User: What surface does this 84-residue minibinder cover on its target, a glutamine amidotransferase domain-containing protein from Candidatus Rokubacteria bacterium?

Target: MDKICILDMGSQYTHLIARRIREHGVYSEILPNNISIDELKRHKPIGIILSGGPSSVYEEKSPQLTEDFFTYTKKEKIPVLGICYGLHLIIHQ

Starting binder: GEDEDEDYIEFLIFRYDFETGEPTVERIRARKGESIDEFDGVLDELDEKHEAVKKVFKSVISEIIKRAGDKGKSIEIFVNDPNN

In silico complex, binder last:
Amino acid sequence: MDKICILDMGSQYTHLIARRIREHGVYSEILPNNISIDELKRHKPIGIILSGGPSSVYEEKSPQLTEDFFTYTKKEKIPVLGICYGLHLIIHQ
Amino acid sequence: GEDEDEDYIEFLIFRYDFETGEPTVERIRARKGESIDEFDGVLDELDEKHEAVKKVFKSVISEIIKRAGDKGKSIEIFVNDPNN
């Protein structure tokens, strides 16, 4: 069963994204941004979407990704789509 | 004139090469409501066993660009290349 996981980074588009995935006949699941890598692996995602909004980087309590996230996705060769906050996380790290 | 250029939105495609750790950044301008053919090229770099992912990512990108254009703001989008 193909699943695309959506990490909710505070975007107003998160539910729209989930709906679009389902419209393509793909299972979707919205997960917290701080999900552990072990838990994320159990979902066996074929793709991951980082659903961030414009305010998620500029606020003091903005959501963060788990430290080993990109190590995991690189190792498993999982495509990642980043929207707003995802790019800022890479640049800031 | 120059007022026509104010209908454009800007966004960045940020490609992160996870094998080298070197990011590349490309700035793209789009008119409100247009799909962006540049993303098709990026998504075509995904291998064929990611076909469902390609279709979903294309649909999501198009919808986000359309919605962000309504707000007149720049957004940042990336897609990694898992095969590099």

Expert: It covers a largely hydrophobic patch around the target's V80 to C84 strand and the helix bearing I17 and R20. The binder's second helix lies across it, while its third strand pairs with the target strand. Every structure and binding effect described here is computed, not measured. Each trial alters the parent sequence, meaning the best design so far.

User: Would Y16F/E19L/F57E likely compromise the binder's hold?

Expert: Yes, likely severely, so the parent sequence stays. No reliable pose emerges. Binder F57 ordinarily sits against target I49, P79, V80 and L81, and burying a charge there is plausibly costly, though the changes are not separated.

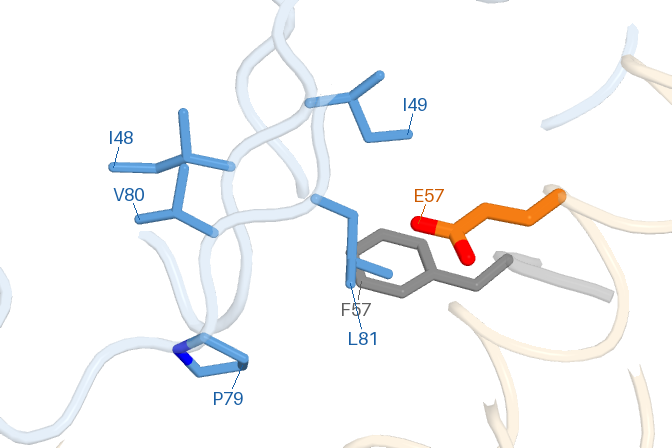
F57E near target I49 and P79 to L81, with the old side chain gray, the new orange and target residues blue. Throughout, dashed lines are the polar contacts of just the one model drawn; only those that persist from model to model count as bonds in the text.

User: Which direction does binding move with E76T/F78Y?

Expert: Predicted binding stays about flat, and neither change is kept. Both positions retain their backbone hydrogen bonds, which need no particular side chain. The ring at 78 trades target L50 and F70 for G86, L87 and I90.

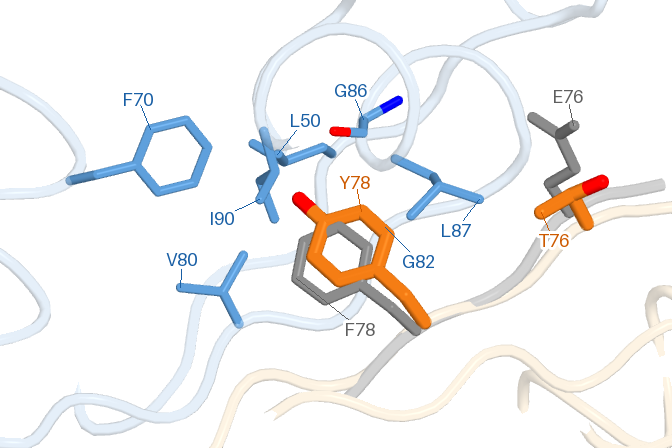
E76T/F78Y with target F70, V80, G82, L87 and I90.

User: Does T20V/I77M hurt binding?

Expert: No, modelled binding is essentially unchanged, and the parent sequence stays. Neither position has much contact before or after, though the pose shifts and binder F18 leaves target F70 and K74.

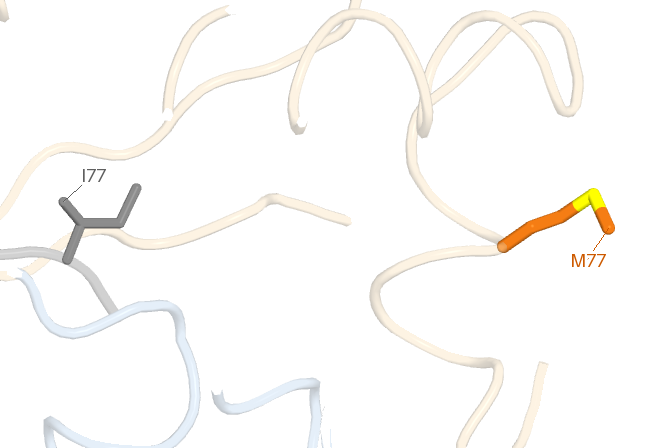
I77M, with the old binder overlaid on the new pose.

User: Would F57M/V79Y be worth keeping for binding purposes?

Expert: No, predicted binding declines sharply, with no dependable pose. Methionine may fill the hydrophobic site less well than a ring, or tyrosine may crowd target V80 and L81, which the valine only grazes.

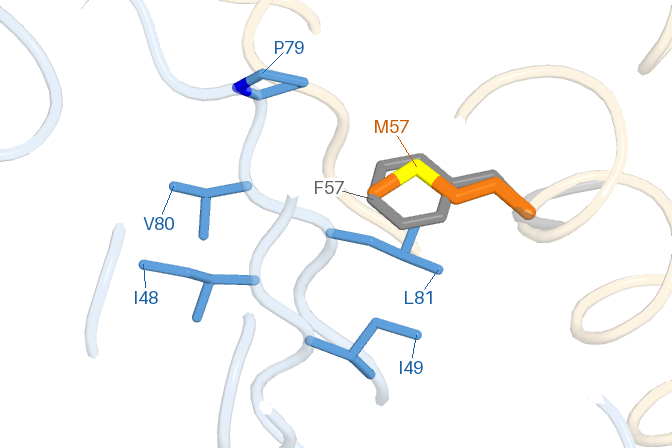
F57M beside target I49, P79, V80 and L81.

User: Is F18Q/A30V/K73L likely to strengthen binding?

Expert: Yes, likely, and it becomes the parent sequence. Binder Q18 gives up target F70 and K74, V30 makes no steady contact, and L73 gains a hydrophobic partner in target L89. The pose shifts, bringing the binder's first strand against the target strand, with a backbone bond from binder Y8 to target G86. No single change can be credited.

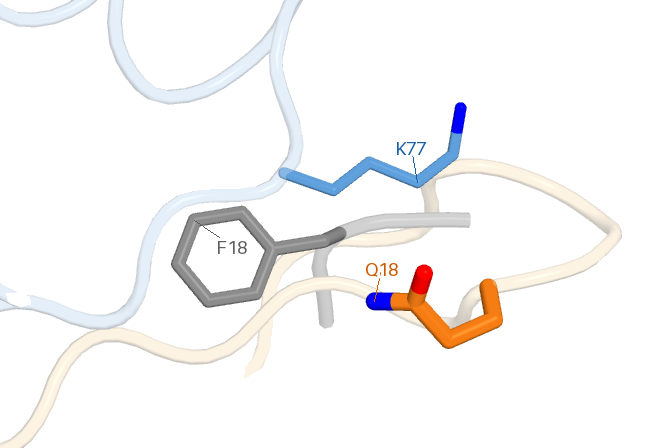
F18Q near target K77, with the old binder overlaid on the new pose.

User: Tell me whether D17T/A52L/L73M binds better or worse than the parent sequence.

Expert: Neither; predicted binding looks about equal, so it is set aside. Binder L52 reaches target D2 and V26, M73 swaps target L89 for Y85, and T17 has no steady partner. Lost contacts at binder Y8 and I9 may offset the gains.

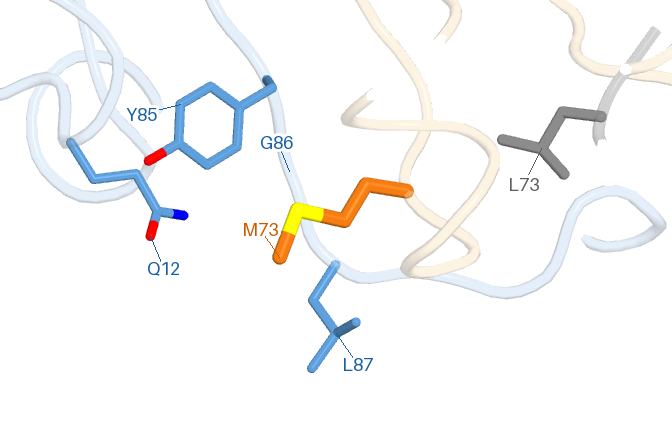
L73M near target Y85 to L87, with the old binder overlaid on the new pose.

User: Would F14V/E48R likely loosen the hold?

Expert: Unlikely; the hold probably stays the same, as does the parent sequence. The smaller binder V14 loses target F70 but preserves the backbone bond to V80. Binder position 48 has no steady contact with either charge.

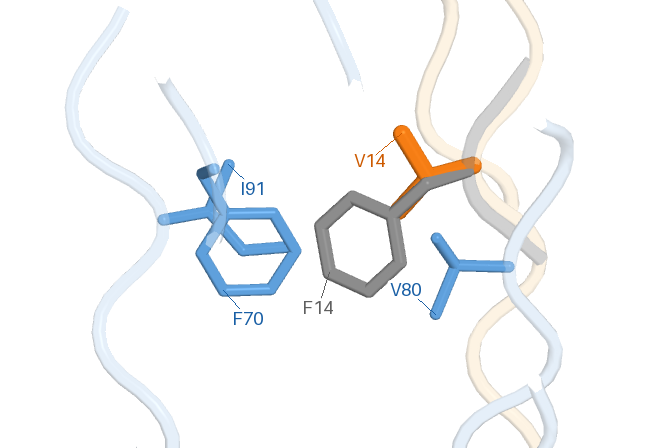
F14V with target F70, V80 and I91.

User: Which way does binding move with Y16V/H50Y?

Expert: Downward in the prediction, so the pair is dropped. Binder Y16 hydrogen-bonds to target T73 and rests on K74, K77 and I78, whereas valine reaches only K74. That loss may outweigh the new bond from binder Y50 to the target's K77 backbone.

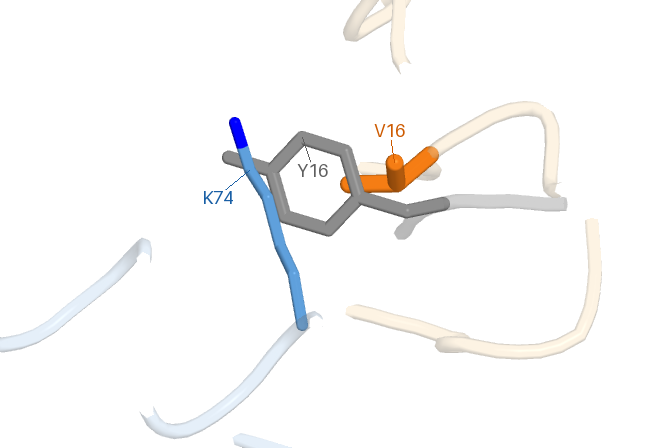
Y16V near target K74, with the old binder overlaid on the new pose.

User: Does E10A/R67D hurt binding?

Expert: Yes, it is predicted to, and is not kept. Binder A10 retains the backbone bond to target C84, while D67 leaves target L16 and hydrogen-bonds to Y13. Arginine's long chain may cover that leucine better than a short carboxylate can.

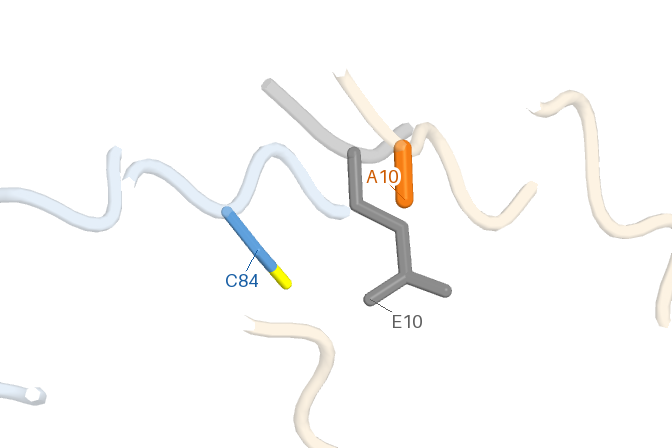
E10A beside target C84.

User: If I9W/F57Y were adopted, would it be worth keeping?

Expert: No, computed binding declines. Binder W9 holds target Y85 but loses L89. Binder Y57 keeps the ring's contacts and adds hydrogen bonds to the target backbone at I48 and P79, which may not repay the cost of burying a hydroxyl.

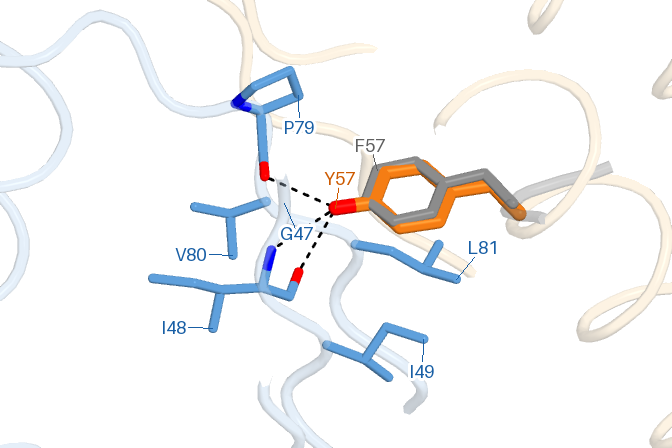
F57Y among target I48, I49, P79 and L81.

User: Is I64M/E76T likely to strengthen binding?

Expert: Yes, likely by a lot, making it the new parent sequence. Binder M64 retains target I17, I83 and Y85, adds Y13, and forms a backbone hydrogen bond to Y85. Flexible methionine may suit this hydrophobic cluster. The pose shifts and the binder's third strand pairs again, with T76 bonding to target G82 where E76 has no steady contact. Either change could be responsible.

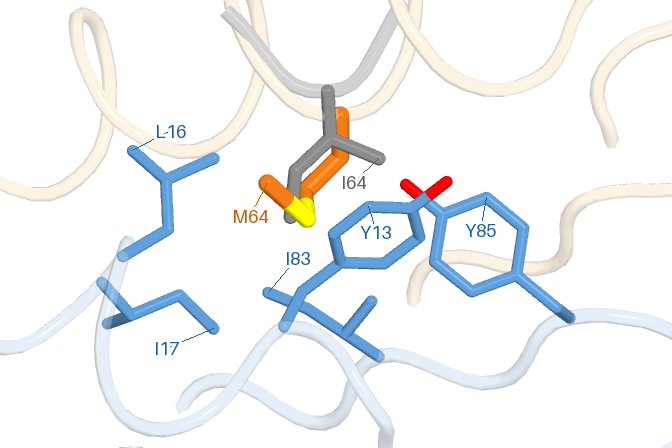
I64M among target Y13, I17, I83 and Y85.

User: Does I13L/K71A leave binding better or worse?

Expert: Far worse in the prediction, so it is discarded. Local contacts do not explain this, as binder K71 merely brushes target Q12 and position 13 has no steady partner. The pose shifts, however, and binder G72, S74 and T76 lose their existing backbone pairings.

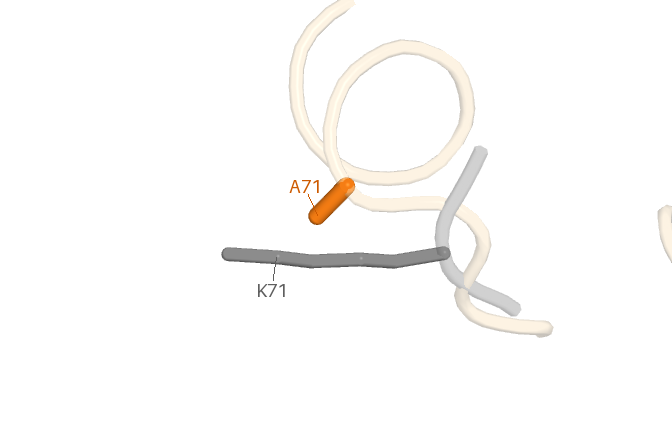
K71A, with the old binder overlaid on the new pose.

User: Would A52E/F57L likely compromise the hold?

Expert: Yes, probably badly, so the parent sequence stays. Binder E52 puts a negative charge beside target D2, and L57 keeps target I49 and L81 but loses P79 and V80. Repulsion and thinner packing could both contribute.

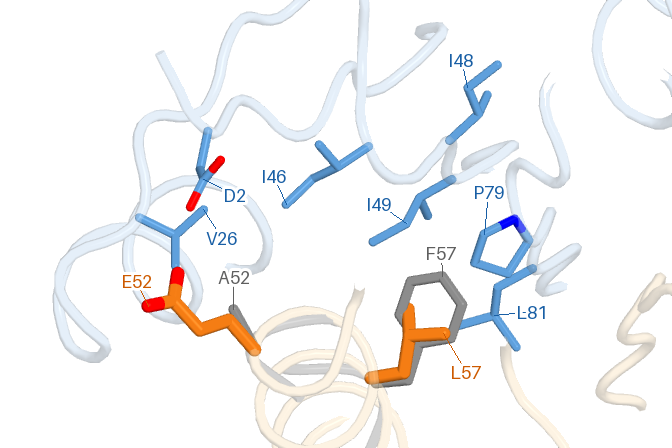
A52E/F57L with target D2, I49, P79 and L81.

User: Which direction does binding take with F57Q/A68L?

Expert: Downward, as modelled, and neither change carries forward. Polar Q57 on the binder touches only target L81. Binder L68 gains target Y13 and Y85, apparently too little compensation as the pose shifts.

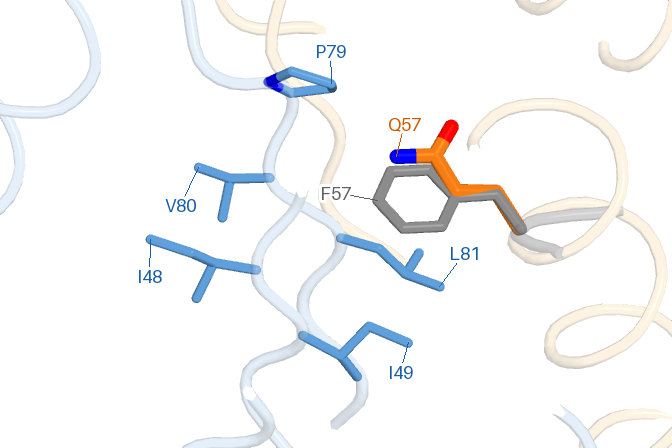
F57Q near target I49, P79, V80 and L81.

User: Does L46M/A68L hurt binding?

Expert: No, expected binding is essentially unchanged, so the parent sequence stands. Binder M46 rests on target P79 as leucine does. Binder L68 again meets target Y13 and Y85, but binder M64 and L73 lose Y85. This trial points to F57Q as the likelier liability in the previous one.

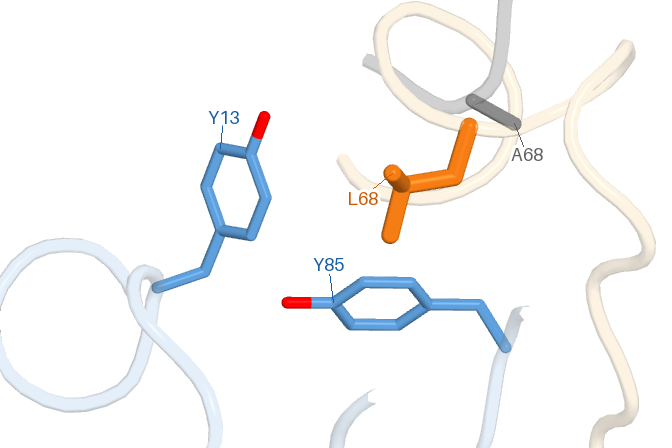
A68L beside target Y13 and Y85.

User: Would I75T/N80Y be worth adopting?

Expert: No, predicted binding falls steeply. Binder T75 loses most of isoleucine's contact with target I83. Binder Y80 moves from target K77 onto T73, K74 and I78 to V80, yet the strand pairing slips along the target. Added contact may not make up for a displaced strand.

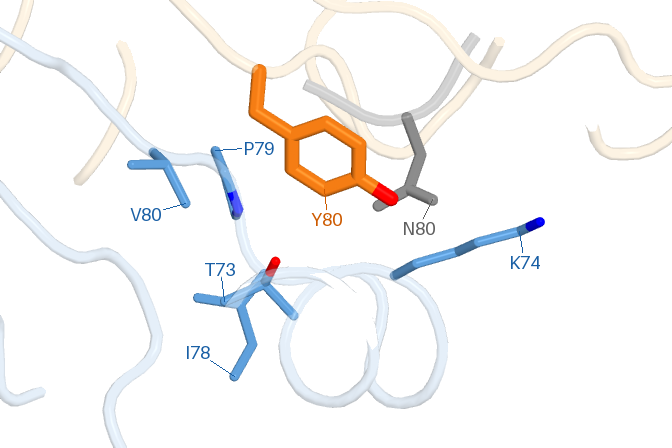
N80Y near target T73, K74 and V80, with the old binder overlaid on the new pose.

User: Is E63W/T76V likely to strengthen binding?

Expert: No, it probably weakens it greatly, and is dropped. Binder W63 lies against target Y13, L16 and R20 but forfeits the salt bridge to R20. Since binder V76 keeps its backbone bond to target G82, the lost charge pair is a plausible cause.

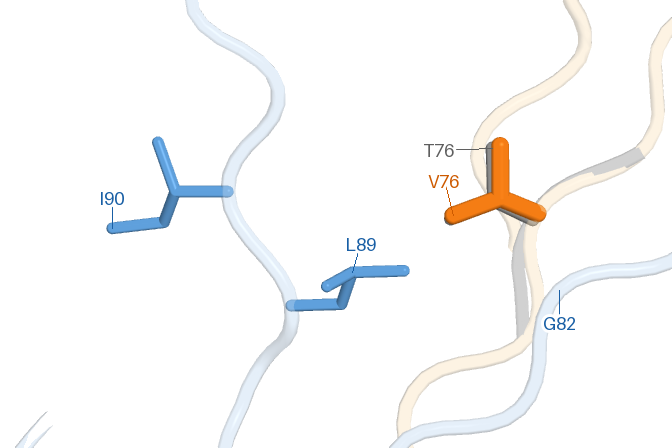
T76V with target G82, L89 and I90.

User: Tell me whether E10R/A52I/F78Y binds better or worse than the parent sequence.

Expert: Much worse by prediction, so it is not kept. Binder position 10 still has no steady partner, and I52 meets target V26. Binder Y78 switches its backbone bond from target V80 to G82, echoing the slip with I75T/N80Y. F78Y also appears in an earlier neutral trial, so its own role is uncertain.

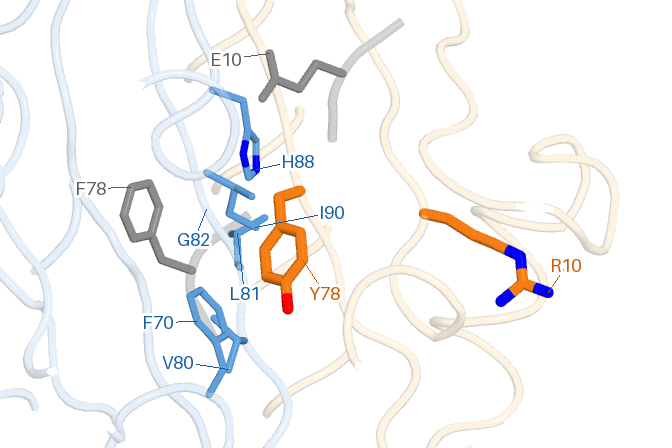
E10R/F78Y with target F70, V80 and G82, with the old binder overlaid on the new pose.

User: Would H50Y/I61V likely compromise the hold?

Expert: Unlikely; the hold would probably tighten, and both changes are kept. Binder Y50, like histidine, bonds to the target's K77 backbone and rests on P79, while binder V61 still touches target L81. These unchanged contacts do not explain the gain.

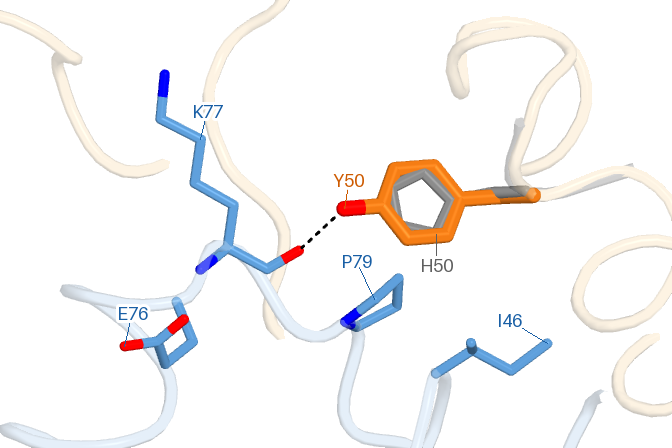
H50Y near target I46, K77 and P79.

User: Which design is best overall?

Expert: The one carrying F18Q/A30V/H50Y/I61V/I64M/K73L/E76T, which is predicted to bind far better than the start.

Final binder: GEDEDEDYIEFLIFRYDQETGEPTVERIRVRKGESIDEFDGVLDELDEKYEAVKKVFKSVVSEMIKRAGDKGLSITIFVNDPNN

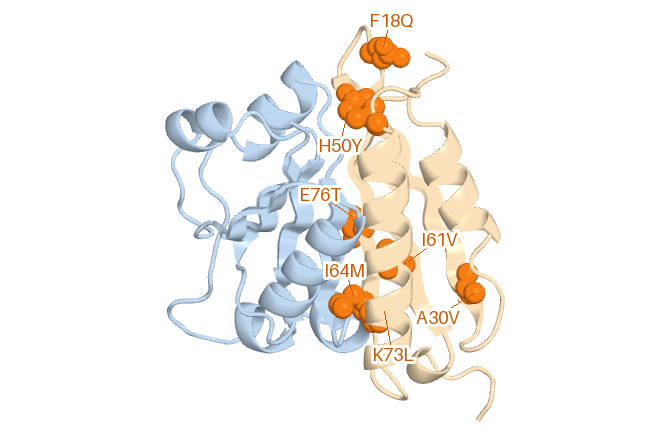
The final complex, with the target pale blue, the binder pale orange and changed side chains as orange spheres.

User: What does this target want from a binder?

Expert: The predictions favor a hydrophobic helix face beside a paired strand, though grouped changes make each residue's role an inference. On the binder's helix, they favor phenylalanine at 57, against target I49 and P79 to L81; every trial replacing it fares worse. Valines at 53, 56, 60 and 61 surround it, methionine at 64 reaches target Y13 and Y85, glutamate at 63 pairs with target R20, and arginine at 67 covers target L16. Binder L46 and Y50 cover target P79.

Along the strand, they favor backbone bonds from binder 72, 74, 76 and 78 to target G86, C84, G82 and V80 respectively, with hydrophobic side chains at binder 73, 75 and 78.

They disfavor charged, polar or smaller residues at binder 57, an acid near target D2, losing the salt bridge, and changes that slide the strand out of this pairing, even from positions that hardly touch the target.